Scientist: A tryptophan sits among the strands at this site, with acidic side chains close by. The target is a lipocalin-like protein from Sediminibacterium: MRKEIYIICSLLISLTYSLESKSQQIQSERKLITGTWVSTEGDWTFTFENDSICKEFLVKKLQGKYLYKITSANSYCGKLSQVDVNDKTISYLQLNNVETKEITCYENNGVSKTTLSITEYMMPEAALFKRKLISKKGK

The starting antibody Fv is: VH: EVQLVQSGAEVKKPGESLKISCKGSGYDFTEYFMHWVRQAPGQRLEWMGSIQVRRGTLAYNQKFKDRFVFSLDTSVSTAYLQISSLKAEDTAVYYCARLGFRRIGYWGQGTTVTVSS VL: DIQMTQSPSSVSASVGDRVTITCSASQGIGSYLNWYQQKPGKAPKLLIYHASVLSSGVPSRFSGSGSGTDFTLTISSLQPEDFATYYCQYIGSSDITFGGGTKLEIK

Folding the sequences together gives this model.
Amino acid sequence: MRKEIYIICSLLISLTYSLESKSQQIQSERKLITGTWVSTEGDWTFTFENDSICKEFLVKKLQGKYLYKITSANSYCGKLSQVDVNDKTISYLQLNNVETKEITCYENNGVSKTTLSITEYMMPEAALFKRKLISKKGK
Amino acid sequence: EVQLVQSGAEVKKPGESLKISCKGSGYDFTEYFMHWVRQAPGQRLEWMGSIQVRRGTLAYNQKFKDRFVFSLDTSVSTAYLQISSLKAEDTAVYYCARLGFRRIGYWGQGTTVTVSS
Amino acid sequence: DIQMTQSPSSVSASVGDRVTITCSASQGIGSYLNWYQQKPGKAPKLLIYHASVLSSGVPSRFSGSGSGTDFTLTISSLQPEDFATYYCQYIGSSDITFGGGTKLEIK
């Protein structure tokens, strides 16, 4: 009697926990992506501010200003990523150009306190960025 | 300080096989793909495909889906290109390459392969 | 599939000359166009990326321009070390595509 109720409750708890965990992952990624990111070559810079604004720079020249979103769905780009669709660690970064309204999409391979790895849609390679420290309190 | 060091030149006969190595250093080998590019004598550069190091996922240019096999040994930060059933038209220089953002930033020195009877 | 067409296929020039090499894409590629220099027996060397940005250590006599379908590499005052083959290259469409090359020879 109780065994069947326990099994059903365990399955419901596990499903609820999985959905809550994905939502928490996306919210954590929004917090972590905030700031300034420089390509490992030192020339490309992305800034993410106010949970919505992204700016792209190449050698300090503004290339574009965007509204950004981090989602679990790849529907706006219309294509599946090259990674396993069952990979729960992948999220998607979408940039909507405020002038042209063109949408550019990236697979977010991972963001941490120090690193950001993204794959631009239709690129044959992932790109790695390092967080730029905002404050340089010199002597 | 990113370096890609390839194995030495090969002289082969038709029907034989070979395996070219490319050792990467000066970067986190698992965070990038390894790419292969061919250049036949007097011809343009041709992208052959790539291997995603972290997942082992392969992407081949359609032209190179037969007889060309990419592989890895991550314990020694090395990628391999294996060519089987060699033909005279496989005579070329083979480069490994790693990309920077939106460009090829790093090239191996090239491995010259000569296939002649 | 996107095709890259370079012209001229070869050019003969003297030291001090201004040289212009063009590259055309079969469809719009934005600024996803790079230029490489290759000397005999050597790997290609990145000169210019994203249509117009000079790679680190490349002399300022090299410049790139264009966007969309038509791109230009210019050498403003040719030096002896600039005699090489030059390739344009598109990156995108899950592919890497090179132009046919332009061989620059000393007159």

Colleague: That tryptophan is W44. Binder residues carry VH or VL, bare ones are the target's, and numbering runs sequentially along each chain. Every structure and outcome here is a prediction, with no binding measurements behind it.

Scientist: The first round is VL Y49W. This framework tyrosine lies against D43 and hydrogen-bonds to it.

Colleague: It ranks worse. Tryptophan reaches W44 and L58 but loses the hydrogen bond, and VH F101 leaves F46. Extra surface apparently doesn't repay those losses.

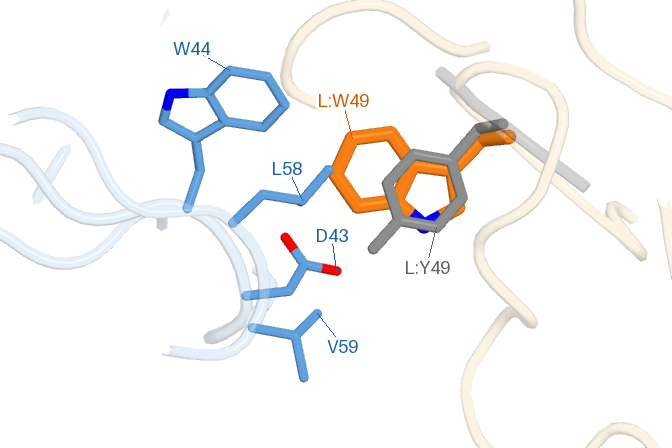
VL Y49W near target D43, W44 and L58, with the old side chain gray, the new one orange and target residues blue. In every panel, a dashed line is a polar contact in that particular model; only those that persist from model to model count as bonds in the text.

Scientist: What about VH R102K, in CDR-H3? The arginine rests on W44, forms salt bridges with E56 and E120, and hydrogen-bonds to Y106.

Colleague: That is predicted to be harmful. Lysine keeps W44 and E120 and adds a backbone hydrogen bond to E125, but drops E56 and Y106. Its single amine probably can't span the partners that arginine's broad guanidinium can.

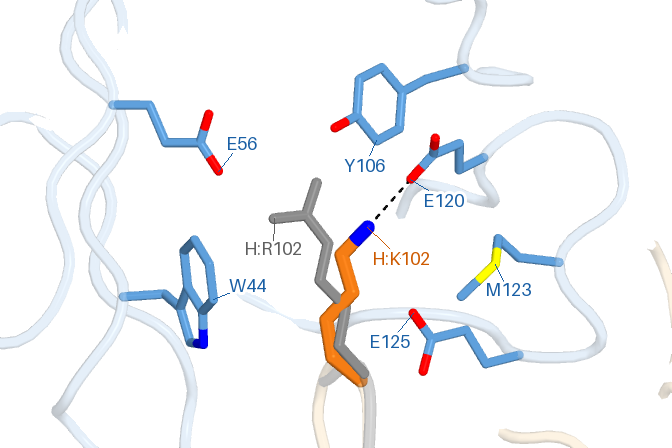
VH R102K with target W44, E56, Y106 and E120.

Scientist: And VH R98F, replacing the arginine paired with E41?

Colleague: The design ranks worse. Phenylalanine finds no lasting contact, and the bridge from VH R102 to E120 goes too. This acidic edge seems to favor a positive partner.

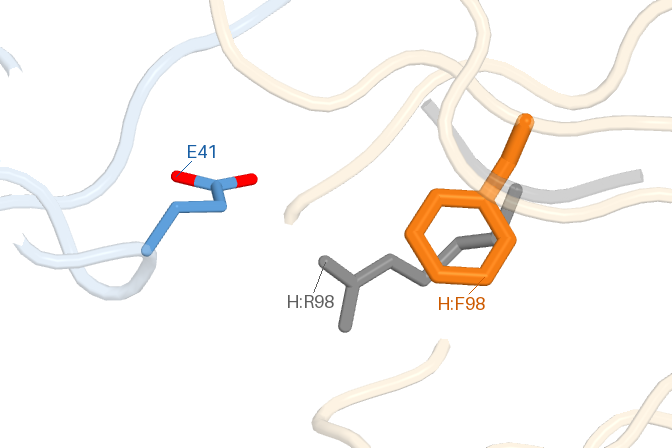
VH R98F beside target E41.

Scientist: Next come VH F101I, VH Y106H and VL I91W together. The phenylalanine nestles among W44, F46, A127 and F129, the tyrosine grazes E41, and the isoleucine meets M123 and P124.

Colleague: The combination is predicted to be harmful. VH I101 misses F46, VH H106 holds nothing, and VL W91 trades M123 for E125. VH R102 also loses W44 and Y106, so blame can't be assigned to one change.

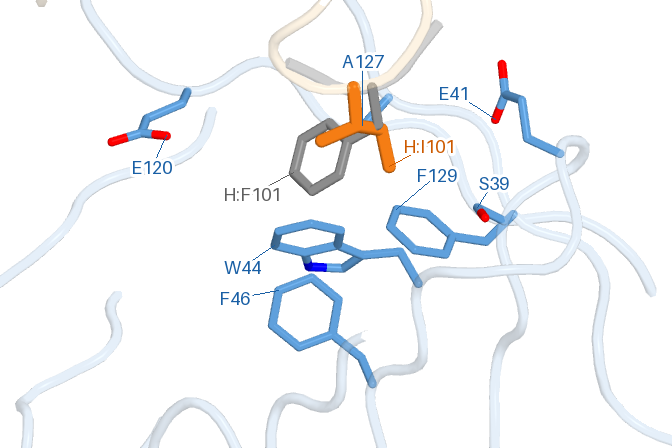
VH F101I among target W44, F46, A127 and F129.

Scientist: What does VH F101P do alone, in that same hydrophobic patch?

Colleague: It ranks far worse, and the complex can't be modelled with confidence. Proline likely fills too little of the patch and may distort the loop.

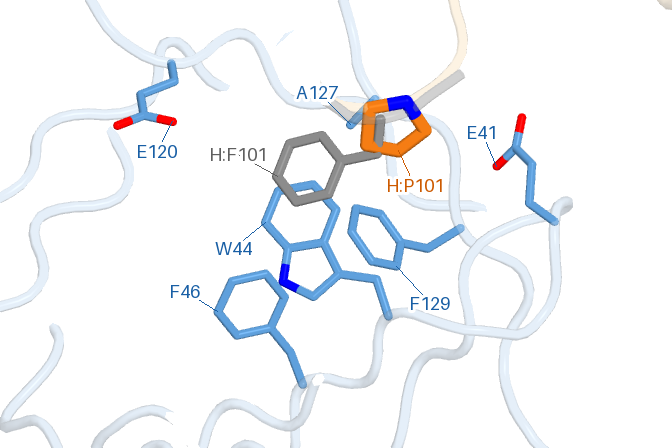
VH F101P with target W44, F46, A127 and F129.

Scientist: In CDR-H1, the glutamate only brushes S117 and L128. How does VH E31Q fare?

Colleague: It is predicted to be helpful and becomes the incumbent. Glutamine settles against L128, plausibly because a neutral amide is easier than a carboxylate to place beside a leucine on an acidic surface.

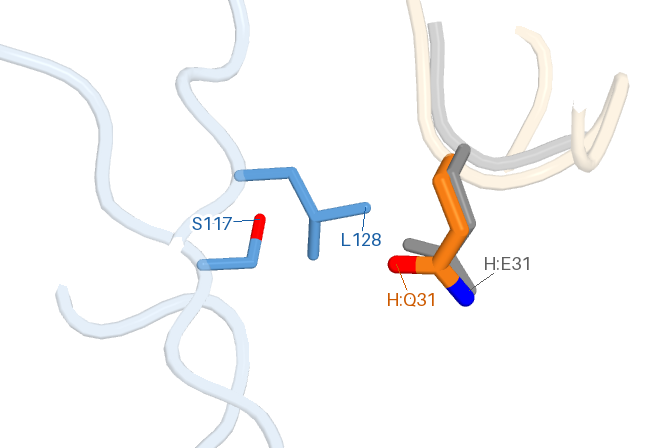
VH E31Q near target S117 and L128.

Scientist: Now take VH R103N, VL Y32A and VL Y49E. The arginine touches E41 and bridges to D43. VL Y32 hydrogen-bonds to E120 and contacts M123, while VL Y49 bonds to D43.

Colleague: Together they rank worse. VH N103 hydrogen-bonds to E41 and D43 without the charge, and VL A32 loses touch. VL E49 bonds to W44 but puts a negative charge near D43, and VH R98 loses its salt bridge. Poorer charge matching is a plausible cause, though no change is isolated.

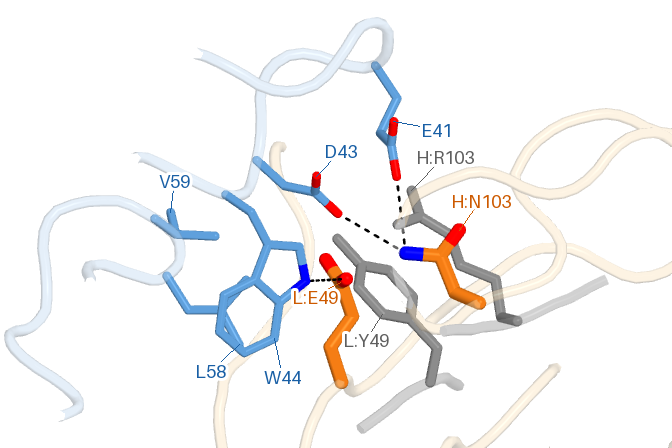
VL Y49E and VH R103N around target E41, D43 and W44.

Scientist: How about VH L99N, VH G100A and VH G105L? The leucine lies against E125, VH G100 skims E41 and E125, and VH G105 has no regular partner.

Colleague: This set ranks better, and all of it is carried forward. VH N99 keeps E125 and hydrogen-bonds to the backbone of A126. VH A100 leans on E41, which VH L105 just reaches. In CDR-H2, VH R54 and VH R55 gain hydrogen bonds to N109. An amide suits a strand's exposed backbone, and replacing glycines may steady the loop, but the credit belongs to the set.

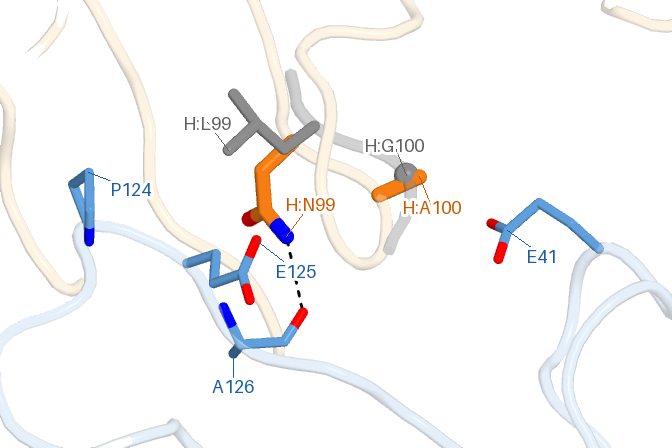
VH L99N and VH G100A with target E41, E125 and A126.

Scientist: Suppose VH N99Y then replaces that asparagine beside E125 and A126.

Colleague: The prediction is that it's harmful. Tyrosine covers M123, P124 and E125, but the A126 bond disappears, the binder shifts, and VH F33 loses T119, P124 and A126. The ring is probably too bulky for the existing fit.

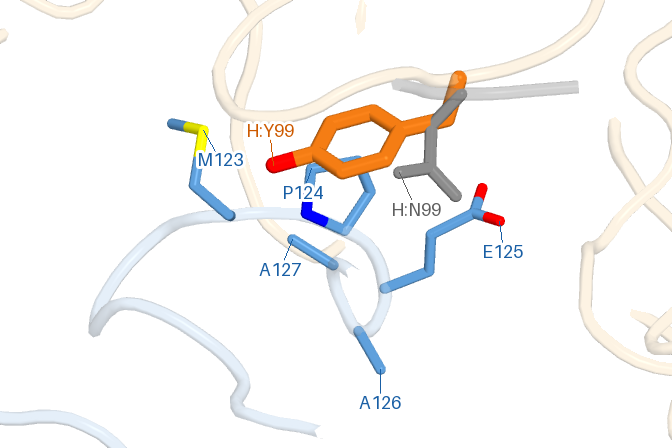
VH N99Y along target M123, P124, E125 and A126.

Scientist: This round combines VH F101P, VL S93G and VL S94I. The phenylalanine occupies its patch, VL S93 lightly touches Y121 through M123, and VL S94 hydrogen-bonds to the backbone of M122.

Colleague: It ranks worse than the incumbent. VH P101 retains only A127, and VL G93 stays peripheral. VL I94 keeps the backbone-to-backbone bond, with packing on M122 replacing the serine's additional bond. Proline is the likely suspect, given its earlier result.

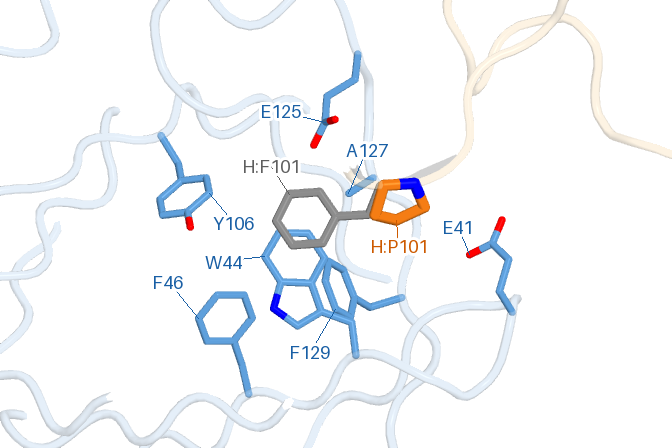
VH F101P with target W44, F46, E125, A127 and F129.

Scientist: And VH R54L, VH F101L and VL S94R? The arginine bonds to the backbone of N109, while the phenylalanine and serine hold the patch and M122 as before.

Colleague: That is predicted to be harmless, with no clear gain, so the incumbent stays. VH L54 rests against N109, VH L101 keeps W44, A127 and F129, and VL R94 preserves the backbone pairing. Leucine may fill enough of the patch without F46, although the changes could offset one another.

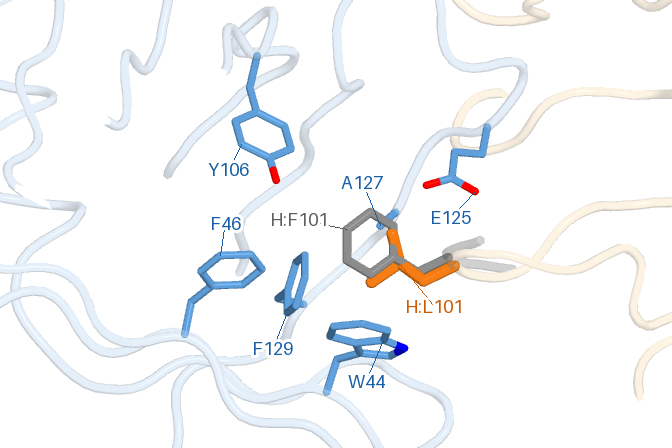
VH F101L among target W44, F46, A127 and F129.

Scientist: What of VH R102K on this incumbent? Here the arginine touches W44, bonds to Y106, and bridges to E120 and E125.

Colleague: Again lysine ranks worse. W44, E120 and the backbone bond to E125 remain, but the Y106 bond and E125 salt bridge go. Charge alone seems insufficient.

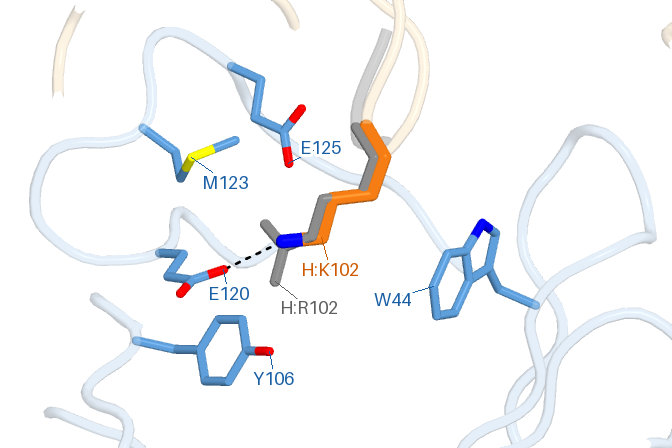
VH R102K with target W44, Y106, E120 and E125.

Scientist: And VL S93G by itself, where serine only skirts Y121 through M123?

Colleague: It ranks about level and isn't kept. Glycine makes a backbone hydrogen bond with M122, while VL S94 loses a bond there. The side chain appears dispensable, which points to the other changes in the earlier round containing it.

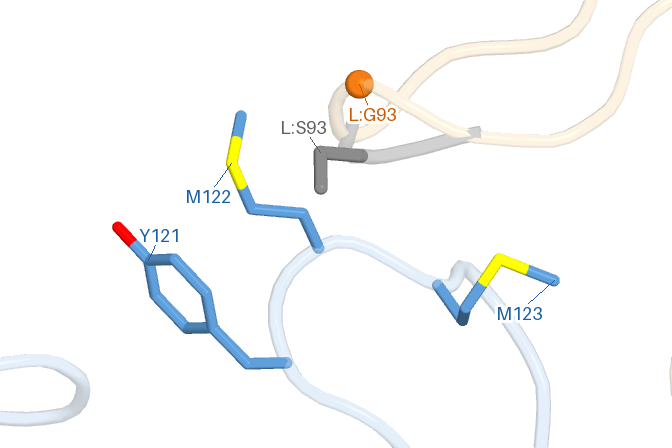
VL S93G beside target Y121, M122 and M123.

Scientist: Consider VH F33A, VH R102L and VL S94L. The ring covers T119 and P124 through A126, the arginine has its polar network beside W44, and the serine bonds to M122.

Colleague: They are predicted to be very harmful. The binder shifts, and VH A33 retains only E125. VH L102 keeps W44 and its backbone bond but loses the salt bridges and Y106. VL L94 still pairs with M122 and adds P124. Losing both ring and charge probably matters most, though their shares are unknown.

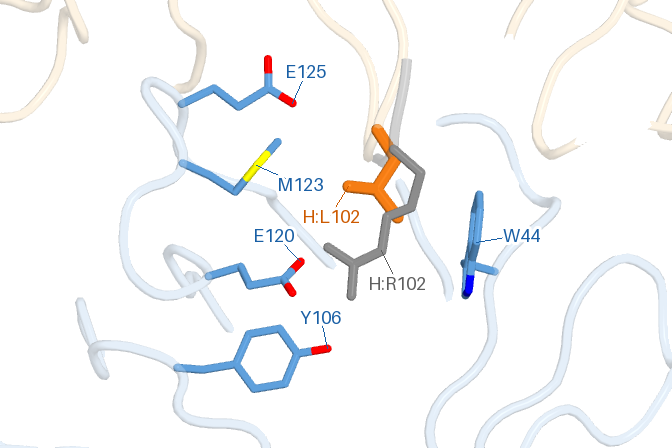
VH R102L with target W44, Y106, E120 and E125.

Scientist: What about VH M34I, where methionine makes no sustained target contact?

Colleague: It is predicted to be harmless but no improvement, and isn't adopted. Isoleucine stays clear of the target too, so little effect is expected.

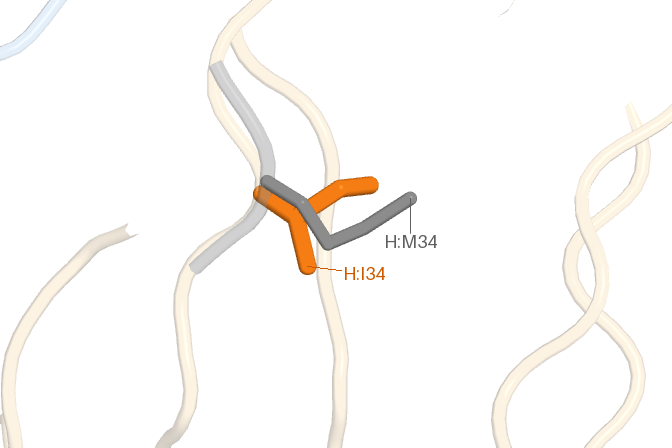
VH M34I, with no target residue close enough to draw.

Scientist: Which design comes out on top?

Colleague: The one carrying VH E31Q, VH L99N, VH G100A and VH G105L. It ranks far better than the start, with a confidently modelled interface: VH: EVQLVQSGAEVKKPGESLKISCKGSGYDFTQYFMHWVRQAPGQRLEWMGSIQVRRGTLAYNQKFKDRFVFSLDTSVSTAYLQISSLKAEDTAVYYCARNAFRRILYWGQGTTVTVSS VL: DIQMTQSPSSVSASVGDRVTITCSASQGIGSYLNWYQQKPGKAPKLLIYHASVLSSGVPSRFSGSGSGTDFTLTISSLQPEDFATYYCQYIGSSDITFGGGTKLEIK

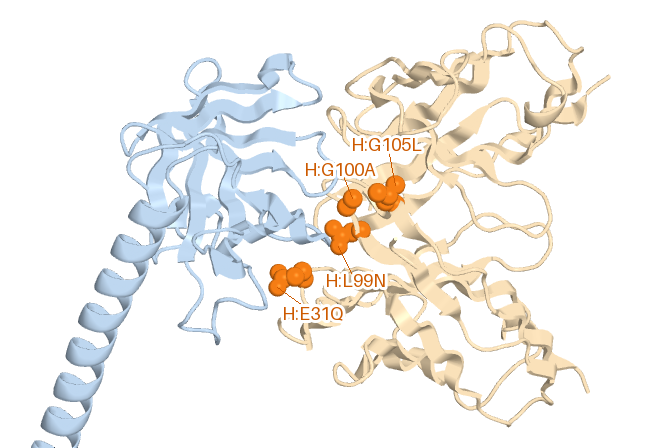
The final complex, with the target pale blue, the binder pale orange and side chains that differ from the start as orange spheres.

Scientist: So what does this target want from a binder?

Colleague: The predictions favor a sizeable hydrophobic side chain at VH 101 against W44, A127 and F129, either phenylalanine or possibly leucine. They favor arginine at VH 102 for E120, E125 and Y106, and at VH 98 for E41. Neutral glutamine suits VH 31, while the best CDR-H3 combines VH N99, reaching the backbone of A126, with VH A100 and VH L105.

VL Y49 is worth keeping for D43, as are VH R103 and the VH F33 ring over P124, although those last two are only changed in combinations. VL 94 pairs with M122 through its backbone and seems less particular about side chains. The predictions argue against proline at VH 101, lysine at VH 102, a bulky ring at VH 99 or VL 49's replacement by tryptophan, and probably against negative charge facing the target's acidic residues.